Biochemist: The target is 3-deoxy-D-manno-octulosonate 8-phosphate phosphatase from Flavobacteriales, and the binder is an 82-residue minibinder.

Target sequence: MNTEYKKKLTKIKAFVLDVDGVLTNGGLILYPDGKFLRQMNAKDGYAIKLAIHHGYKIAIITGGKEENIKTRLKKLGVHEVFLRVHNKLPILKDFIKTYGLSSEQIAYMGDDIPDLEALQHVGFSCCPHDASYDVKKTSDYISRKKGGEGCVRDIIEQTLRVNNQWDLNGKVKY

Starting design: MDLDDKTFEEIVALKPEAWADVQRLARERGREDINGLLRIAYRRGVVNGISPEEAAARLRRVIENGDDDALQSEEFYRRPAV

Co-folded model of the target and the binder:
């Protein structure tokens, strides 16, 4: 595995993340009333809190519609949670412009076809180990962790370590 | 001229009191948890040609009604008919 992608990590100021297949393993538990339940990884939550503590911006862009996604992620301090998104690239562009960022400062993690345009737009594109073939082909980095199994923690931890921001004192609550 | 390239801060500078009123209401209602959504929505509205005053009024209604999902509707960013 080459490590040339690590040079891009020094430029990152924001993370933009999909939910299903990234923060989750893509599984949905179907409730009788048609709602979906999802399982998220606590290790991702710690990394998200620490990144926010260090001033990184974090946005979530998902086609999912369930309010409990927003509830959990807002408790972590996530800046933006966009639900019910049909086309992710325009939302990503609005986020970048609003926060005074450039595409080169964005790490985007997605796992499937709806993420392709966004992945191609950012300076650091990444995906979980079990992402679709097309996503892997366009990504700068493929995590060794599957969706929901710490792939978000993986990219955040590496970014913070490169920038000397990975604190070992356990200050953040998650 | 072309507002699409302007940051949030540059858009706010067009009429600072309009955004200040949104922030005041969010604080009063305990809704600072959605400040990021409010910033993006305000910028997007003004970039789409909605006046700062009208963009602010729409956001204040979201805060009052708790209708955060409106911020993702294309209708929310449509100019008022004249």
């Amino acid at each position: 595995m080459n490590t040339e992608y690590k040079k891009k990590l020094t430029k990152i100021k924001a993370f933009v993340l999909d939910v299903d297949g990234v923060l989750t393993n893509g599984g949905l538990i179907l409730y009788p009333d048609g709602k979906f339940l999802r399982q998220m990884n606590a290790k991702d939550g710690y990394a998200i809190k620490l990144a926010i503590h260090h001033g990184y911006k974090i946005a979530i862009i998902t086609g999912g519609k369930e309010e409990n996604i927003k509830t959990r992620l807002k408790k972590l301090g996530v800046h933006e949670v966009f639900l019910r998104v049909h086309n992710k690239l325009p939302i990503l562009k609005d986020f970048i412009k609003t926060y005074g960022l450039s595409s080169e400062q964005i790490a985007y993690m997605g796992d499937d076809i709806p993420d392709l345009e966004a992945l191609q737009h950012v300076g650091f594109s990444c995906c979980p180990h079990d992402a679709s073939y097309d996503v892997k082909k366009t990504s700068d980095y493929i995590s060794r962790k599957k969706g929901g199994e710490g792939c978000v923690r993986d990219i955040i931890e590496q970014t913070l370590r490169v920038n000397n921001q990975w604190d070992l004192n356990g200050k953040v609550k998650y | 001229m072309d507002l699409d390239d302007k940051t949030f801060e540059e858009i706010v500078a067009l009429k600072p009191e309009a955004w200040a009123d949104v922030q005041r209401l969010a604080r009063e209602r305990g809704r600072e948890d959605i400040n990021g959504l409010l910033r993006i929505a305000y910028r997007r509205g003004v970039v789409n040609g909605i006046s700062p005053e009208e963009a602010a009024a729409r956001l204040r209604r979201v805060i009052e009604n708790g209708d955060d999902d409106a911020l993702q509707s294309e209708e929310f960013y449509r100019r008022p008919a004249v």

How does it sit?

Structural biologist: The prediction cannot place it on the target with confidence. All structures and effects here are computed, with outcomes judged from interface scores rather than experiment.

Biochemist: What does F8Q/R39L/D69Q do to the binder?

Structural biologist: It ranks lower than the start, which remains the incumbent, our best design so far. It removes an aromatic ring from helix 1 and charges from helices 3 and 5, but neither design has a reliable pose to explain the difference.

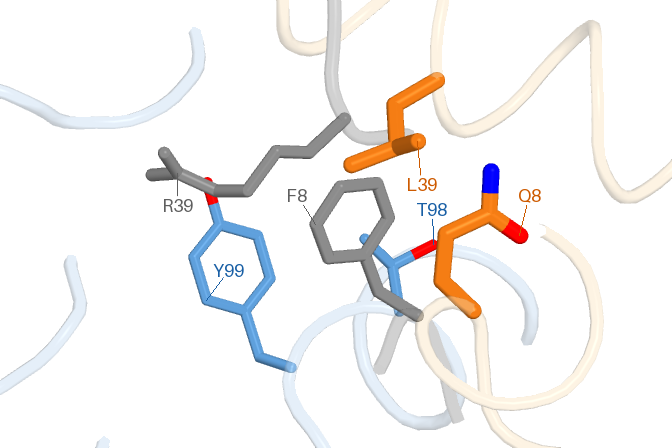
F8Q and R39L near target Thr98 and Tyr99, with old side chains gray, new ones orange and target residues blue. These views use one predicted model apiece and draw its polar contacts as dashes; the description keeps to bonds found in a majority of the models.

Biochemist: And R39L/R43M/Q72K?

Structural biologist: That comes out behind in the prediction. Two helix 3 arginines turn hydrophobic and helix 5 gains a positive charge. Placement stays uncertain, so the starting design stands.

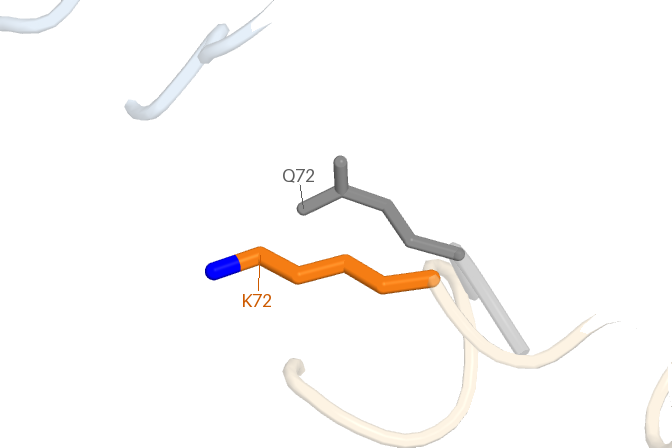
Q72K, with the old binder laid onto the new pose and no target residue close enough to draw.

Biochemist: What about T7N/D21E/R60M?

Structural biologist: It ranks higher and becomes the incumbent. A credible pose appears, with the binder's loop residue Asn7 brushing target Lys97, Thr98 and Gly100. Glu21 in helix 2 and Met60 in helix 4 make no lasting contact. The mutations arrive together, so none can claim the credit.

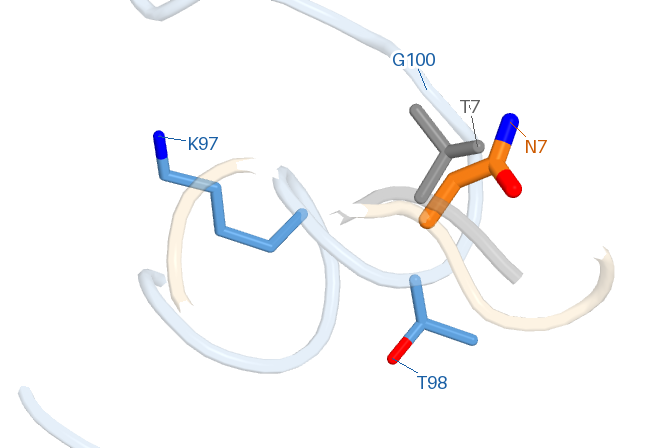
T7N beside target Lys97, Thr98 and Gly100.

Biochemist: How does D4E/G36A/I40L fare on that background?

Structural biologist: It is predicted to bind much more weakly, and the pose dissolves. In the incumbent, Asp4 grazes target Lys97, Gly36 grazes target Glu80, and Ile40 in helix 3 rests against target Phe82, Asp94, Phe95 and Thr98. Leucine's different branching or alanine's added methyl might spoil that fit, but the effects cannot be separated.

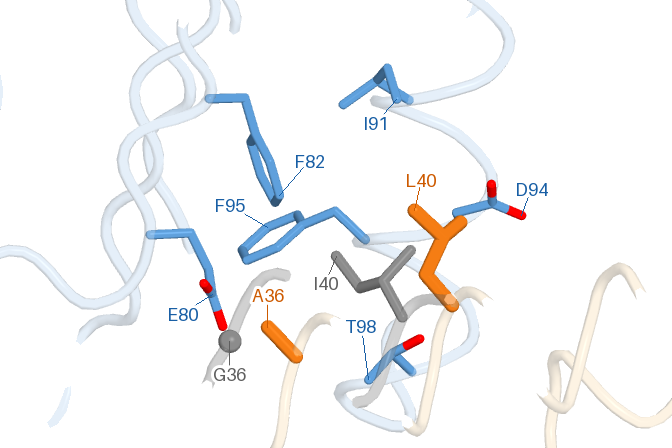
I40L and G36A laid onto the earlier pose, near target Glu80, Phe82, Asp94, Phe95 and Thr98.

Biochemist: What happens with R44K alone?

Structural biologist: The predicted effect is essentially neutral, so the incumbent keeps Arg44. That helix 3 residue forms a salt bridge with target Asp94, and lysine preserves it while also packing against the aspartate. Either positive side chain seems to serve.

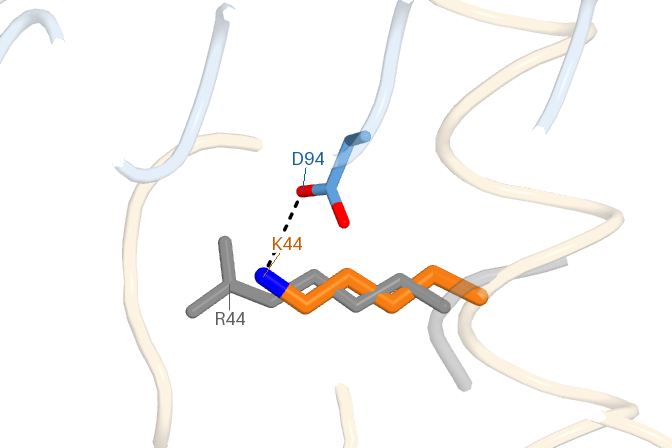
R44K beside target Asp94.

Biochemist: And N7Q?

Structural biologist: It ranks far lower, with no dependable pose. The binder's Asn7 only skims target Lys97, Thr98 and Gly100, and glutamine offers the same amide one methylene farther out. Length may matter in this loop, though such light contacts hardly explain so large a drop.

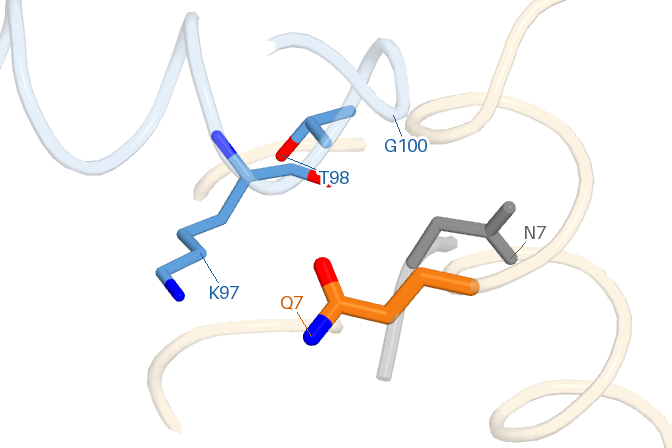
N7Q laid onto the earlier pose, near target Lys97, Thr98 and Gly100.

Biochemist: What does V12A/L37F/S73D give?

Structural biologist: It is predicted to bind much more tightly and takes over as the incumbent. In helix 3, Leu37 packs against target Phe82, whereas Phe37 reaches both Phe82 and Ile91. The larger ring plausibly covers this hydrophobic patch better, although it is not tested alone. Positions 12 and 73 have no steady target contact before or after. Meanwhile, binder Asp69 trades a salt bridge with target Arg84 for packing against His86.

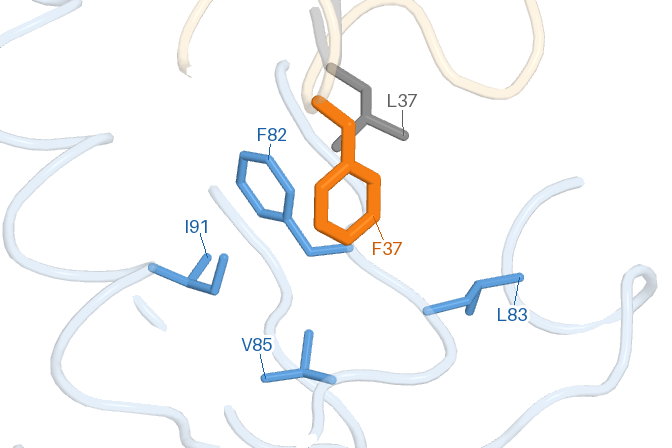
L37F among target Phe82, Leu83, Val85 and Ile91.

Biochemist: Next is D5N/R39Y/I40T.

Structural biologist: The predicted effect is strongly negative. Binder Asn5 gains a hydrogen bond to target Lys97, which Asp5 only grazes. But Tyr39 gives up the arginine's salt bridge to target Glu80, and the smaller, more polar Thr40 loses target Ile91 while keeping Phe82, Asp94 and Thr98. Those helix 3 losses probably outweigh the new bond.

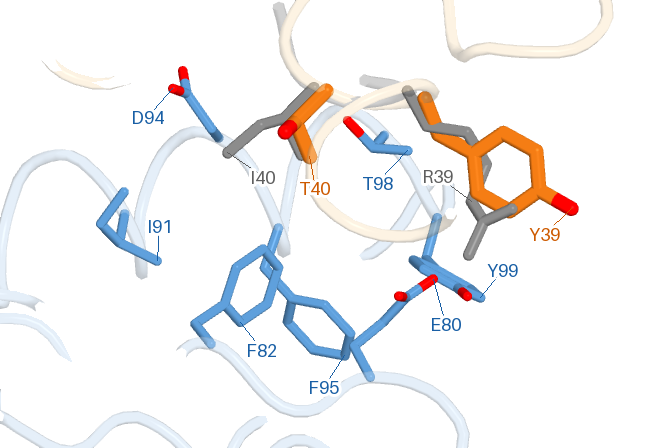
I40T and R39Y near target Glu80, Phe82, Ile91, Asp94 and Thr98.

Biochemist: What about R79P?

Structural biologist: It is superior by the score, and Pro79 is carried forward in the new incumbent. Neither residue steadily touches the target from this loop near the binder's C-terminus, so contacts do not explain the gain. Proline might stiffen the tail, but that is conjecture.

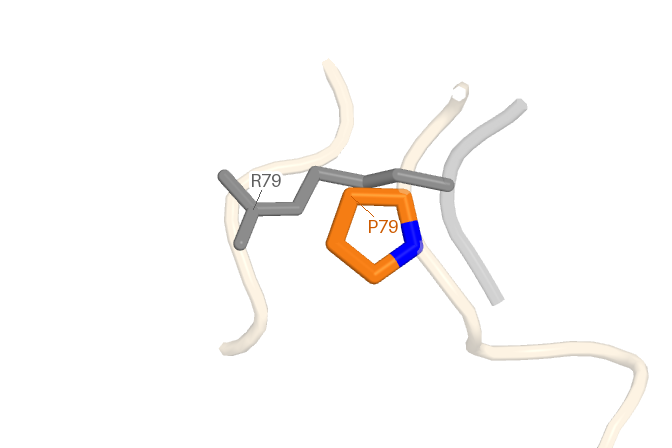
R79P, with no target residue close enough to draw.

Biochemist: And Q72A?

Structural biologist: That comes out far behind in the prediction, and the binder can no longer be placed reliably. Its Gln72, in helix 5, hydrogen-bonds to the backbone of target Arg84 and His86 and packs against Val85 and His86. Alanine has neither the reach nor the amide, so this single mutation suggests that Gln72 anchors the binder to that loop.

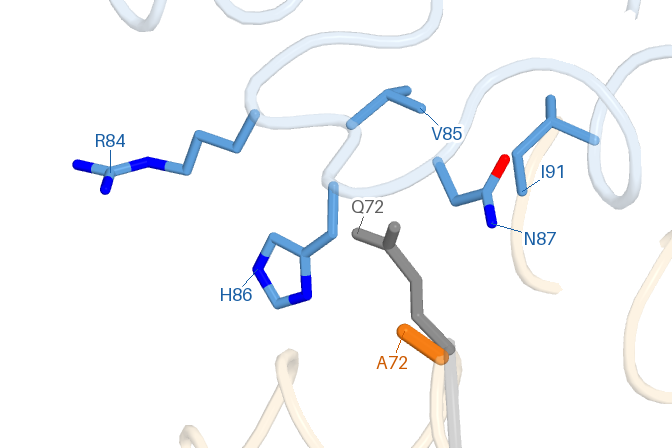
Q72A laid onto the earlier pose, near target Arg84, Val85 and His86.

Biochemist: How about K6R/G36S/F37M?

Structural biologist: It is inferior by the score. Binder Arg6 grazes target Lys97 just as lysine does, and Met37 retains target Phe82 and Ile91. Ser36 packs against target Glu80 and Phe82 and hydrogen-bonds to Glu80 and the Val81 backbone. Binder Glu32 and Asp68 also gain polar contacts with target Lys70 and Arg84, respectively. These additions do not account for the decline; flexible methionine may simply fit less well than a ring.

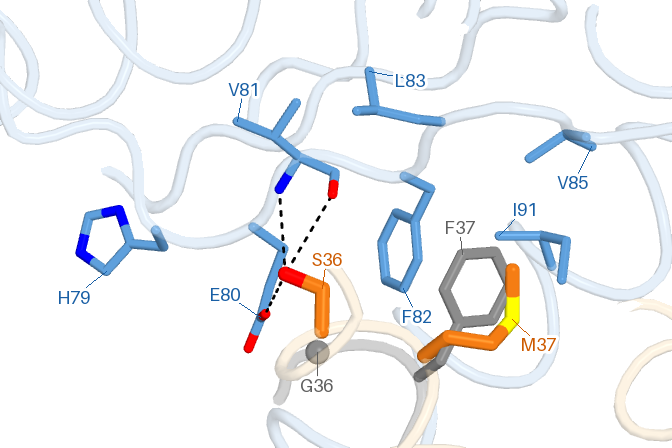
F37M and G36S near target Glu80, Val81, Phe82 and Ile91.

Biochemist: What does D4E/D33E/F37M do?

Structural biologist: It ranks far lower and has no trustworthy pose. In the incumbent, Asp4 forms a salt bridge with target Lys97, while Asp33 makes a backbone hydrogen bond to target Lys70 and lies near the like-charged Glu67. Met37 is compatible with a pose in the previous design, so the lengthened loop acids may contribute, perhaps by disturbing those arrangements.

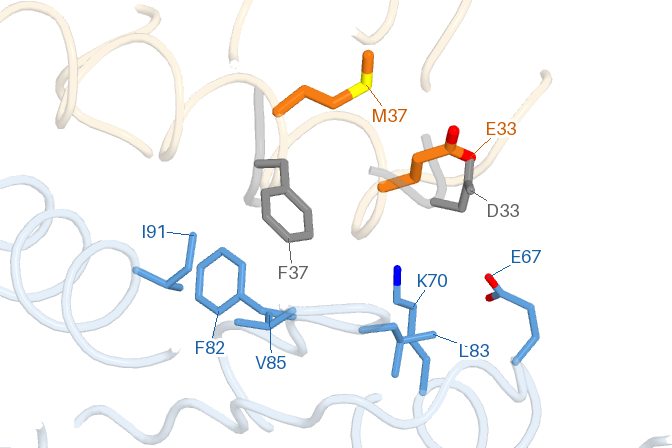
F37M and D33E laid onto the earlier pose, near target Glu67, Lys70, Phe82 and Ile91.

Biochemist: And R39Y/R44K/D69S?

Structural biologist: Predicted binding is much weaker. Binder Lys44 keeps the bridge to target Asp94, but Tyr39 loses the one to Glu80, and Ser69 gives up both hydrogen bonding and packing with target His86. Binder Ile40 also slips off target Ile91, and a new bridge from binder Asp33 to target Lys70 does not compensate. Since R44K alone is neutral on an earlier background, the other two mutations are likelier causes.

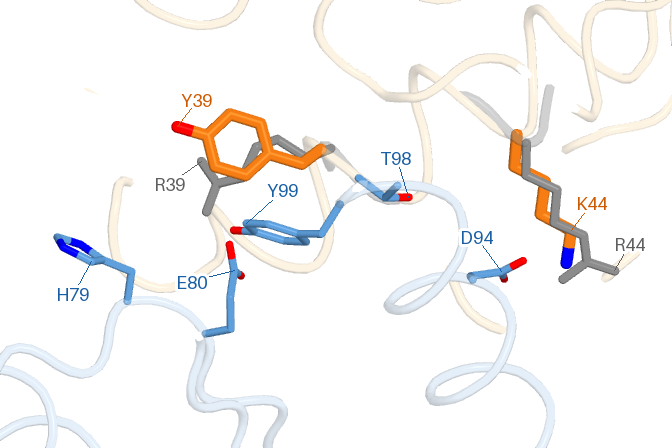
R39Y and R44K near target Glu80, Asp94, Thr98 and Tyr99.

Biochemist: What about D4S/E9L/D33V?

Structural biologist: The predicted effect is large and negative, leaving the placement uncertain. Serine cannot reproduce binder Asp4's salt bridge to target Lys97, while Glu9 in helix 1 has only a glancing contact with target Thr98 to lose. Val33 removes a like charge near target Glu67, but would put a hydrophobic group in charged surroundings. Any of these could contribute.

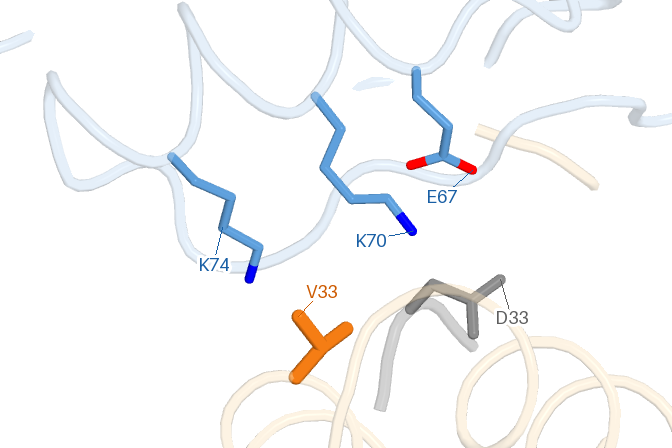
D33V laid onto the earlier pose, near target Glu67, Lys70 and Lys74.

Biochemist: How does R39Y/R43W/R44T turn out?

Structural biologist: It falls far behind in the prediction, without a convincing pose. Helix 3 loses the arginines that pair with target Glu80 and Asp94, and a bulky tryptophan replaces Arg43, which lies against target Lys97 and Thr98. Stripping positive charge opposite those acids is a plausible cause.

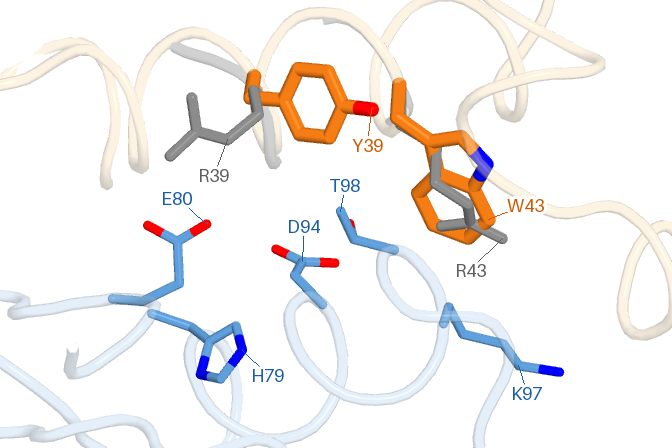
R43W and R39Y laid onto the earlier pose, near target Glu80, Asp94, Lys97 and Thr98.

Biochemist: And D4E/D5W/K6D?

Structural biologist: It is markedly inferior by the score. The binder's Glu4 keeps its negative charge but loses the salt bridge to target Lys97. Trp5 loses the aspartate's light touch on that lysine, and Asp6 merely grazes it, as Lys6 does. Nearby negative charge is apparently not enough; its position seems to matter.

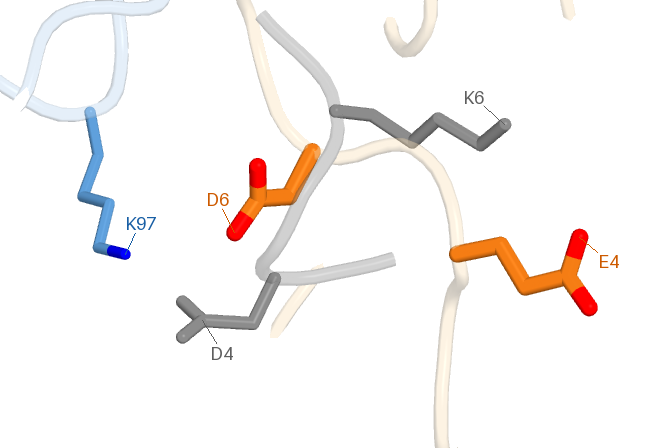
K6D and D4E near target Lys97.

Biochemist: What does D4E/N7T/F37Y give?

Structural biologist: It ranks much lower. Binder Glu4 only brushes target Lys97, and Thr7 loses light contacts with target Thr98 and Tyr99. Tyr37 keeps target Phe82 and hydrogen-bonds to the Leu83 backbone, but leaves Ile91, as does binder Ile40. Binder Asp33 loses its bond to target Lys70, and Asp69 swaps packing on target His86 for a bridge to Arg84. The added hydroxyl may shift the fit, though it is not isolated.

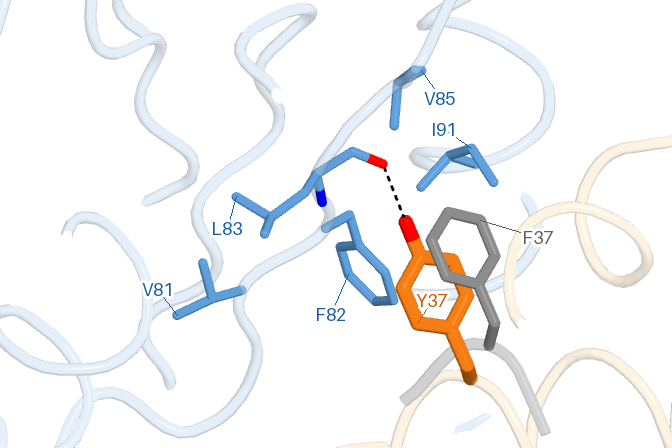
F37Y near target Phe82, Leu83 and Ile91.

Biochemist: Which design is best overall?

Structural biologist: The one carrying T7N/V12A/D21E/L37F/R60M/S73D/R79P. It ranks far higher than the start, and its predicted interface is confident.

Final design: MDLDDKNFEEIAALKPEAWAEVQRLARERGREDINGFLRIAYRRGVVNGISPEEAAARLMRVIENGDDDALQDEEFYRPPAV

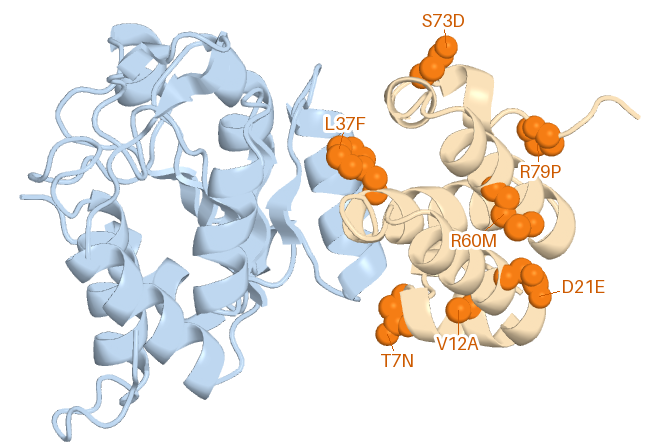
The whole final complex, with the target pale blue, the binder pale orange and side chains that differ from the start as orange spheres.

Biochemist: So what does this target want from a binder?

Structural biologist: The predictions favor a hydrophobic center with polar anchors around it. On the binder's helix 3, Phe37 and Ile40 cover target Phe82 and Ile91, flanked by positive charges: Arg39 for target Glu80, and arginine or lysine at 44 for target Asp94. Binder Arg43 lies against target Lys97 and Thr98, and Phe8 packs on Thr98 and shares a backbone hydrogen bond with it.

At the edges, they favor a short acid at binder position 4 for target Lys97, asparagine at 7, and Asp33, whose backbone bonds to target Lys70. On helix 5, Gln72 holds the backbone of target Arg84 and His86, with Asp69 also engaging His86. Proline is preferred at 79, without a contact to explain it.

The clearest things to avoid are trimming Gln72 to alanine and lengthening Asn7 to glutamine, each tested alone. Combined mutations also argue, less directly, against replacing Asp4, removing helix 3's positive charges, or putting more polar side chains at 37 and 40. In these predictions, extra hydrogen bonds do not rescue designs that loosen the central packing or give up its neighboring salt bridges.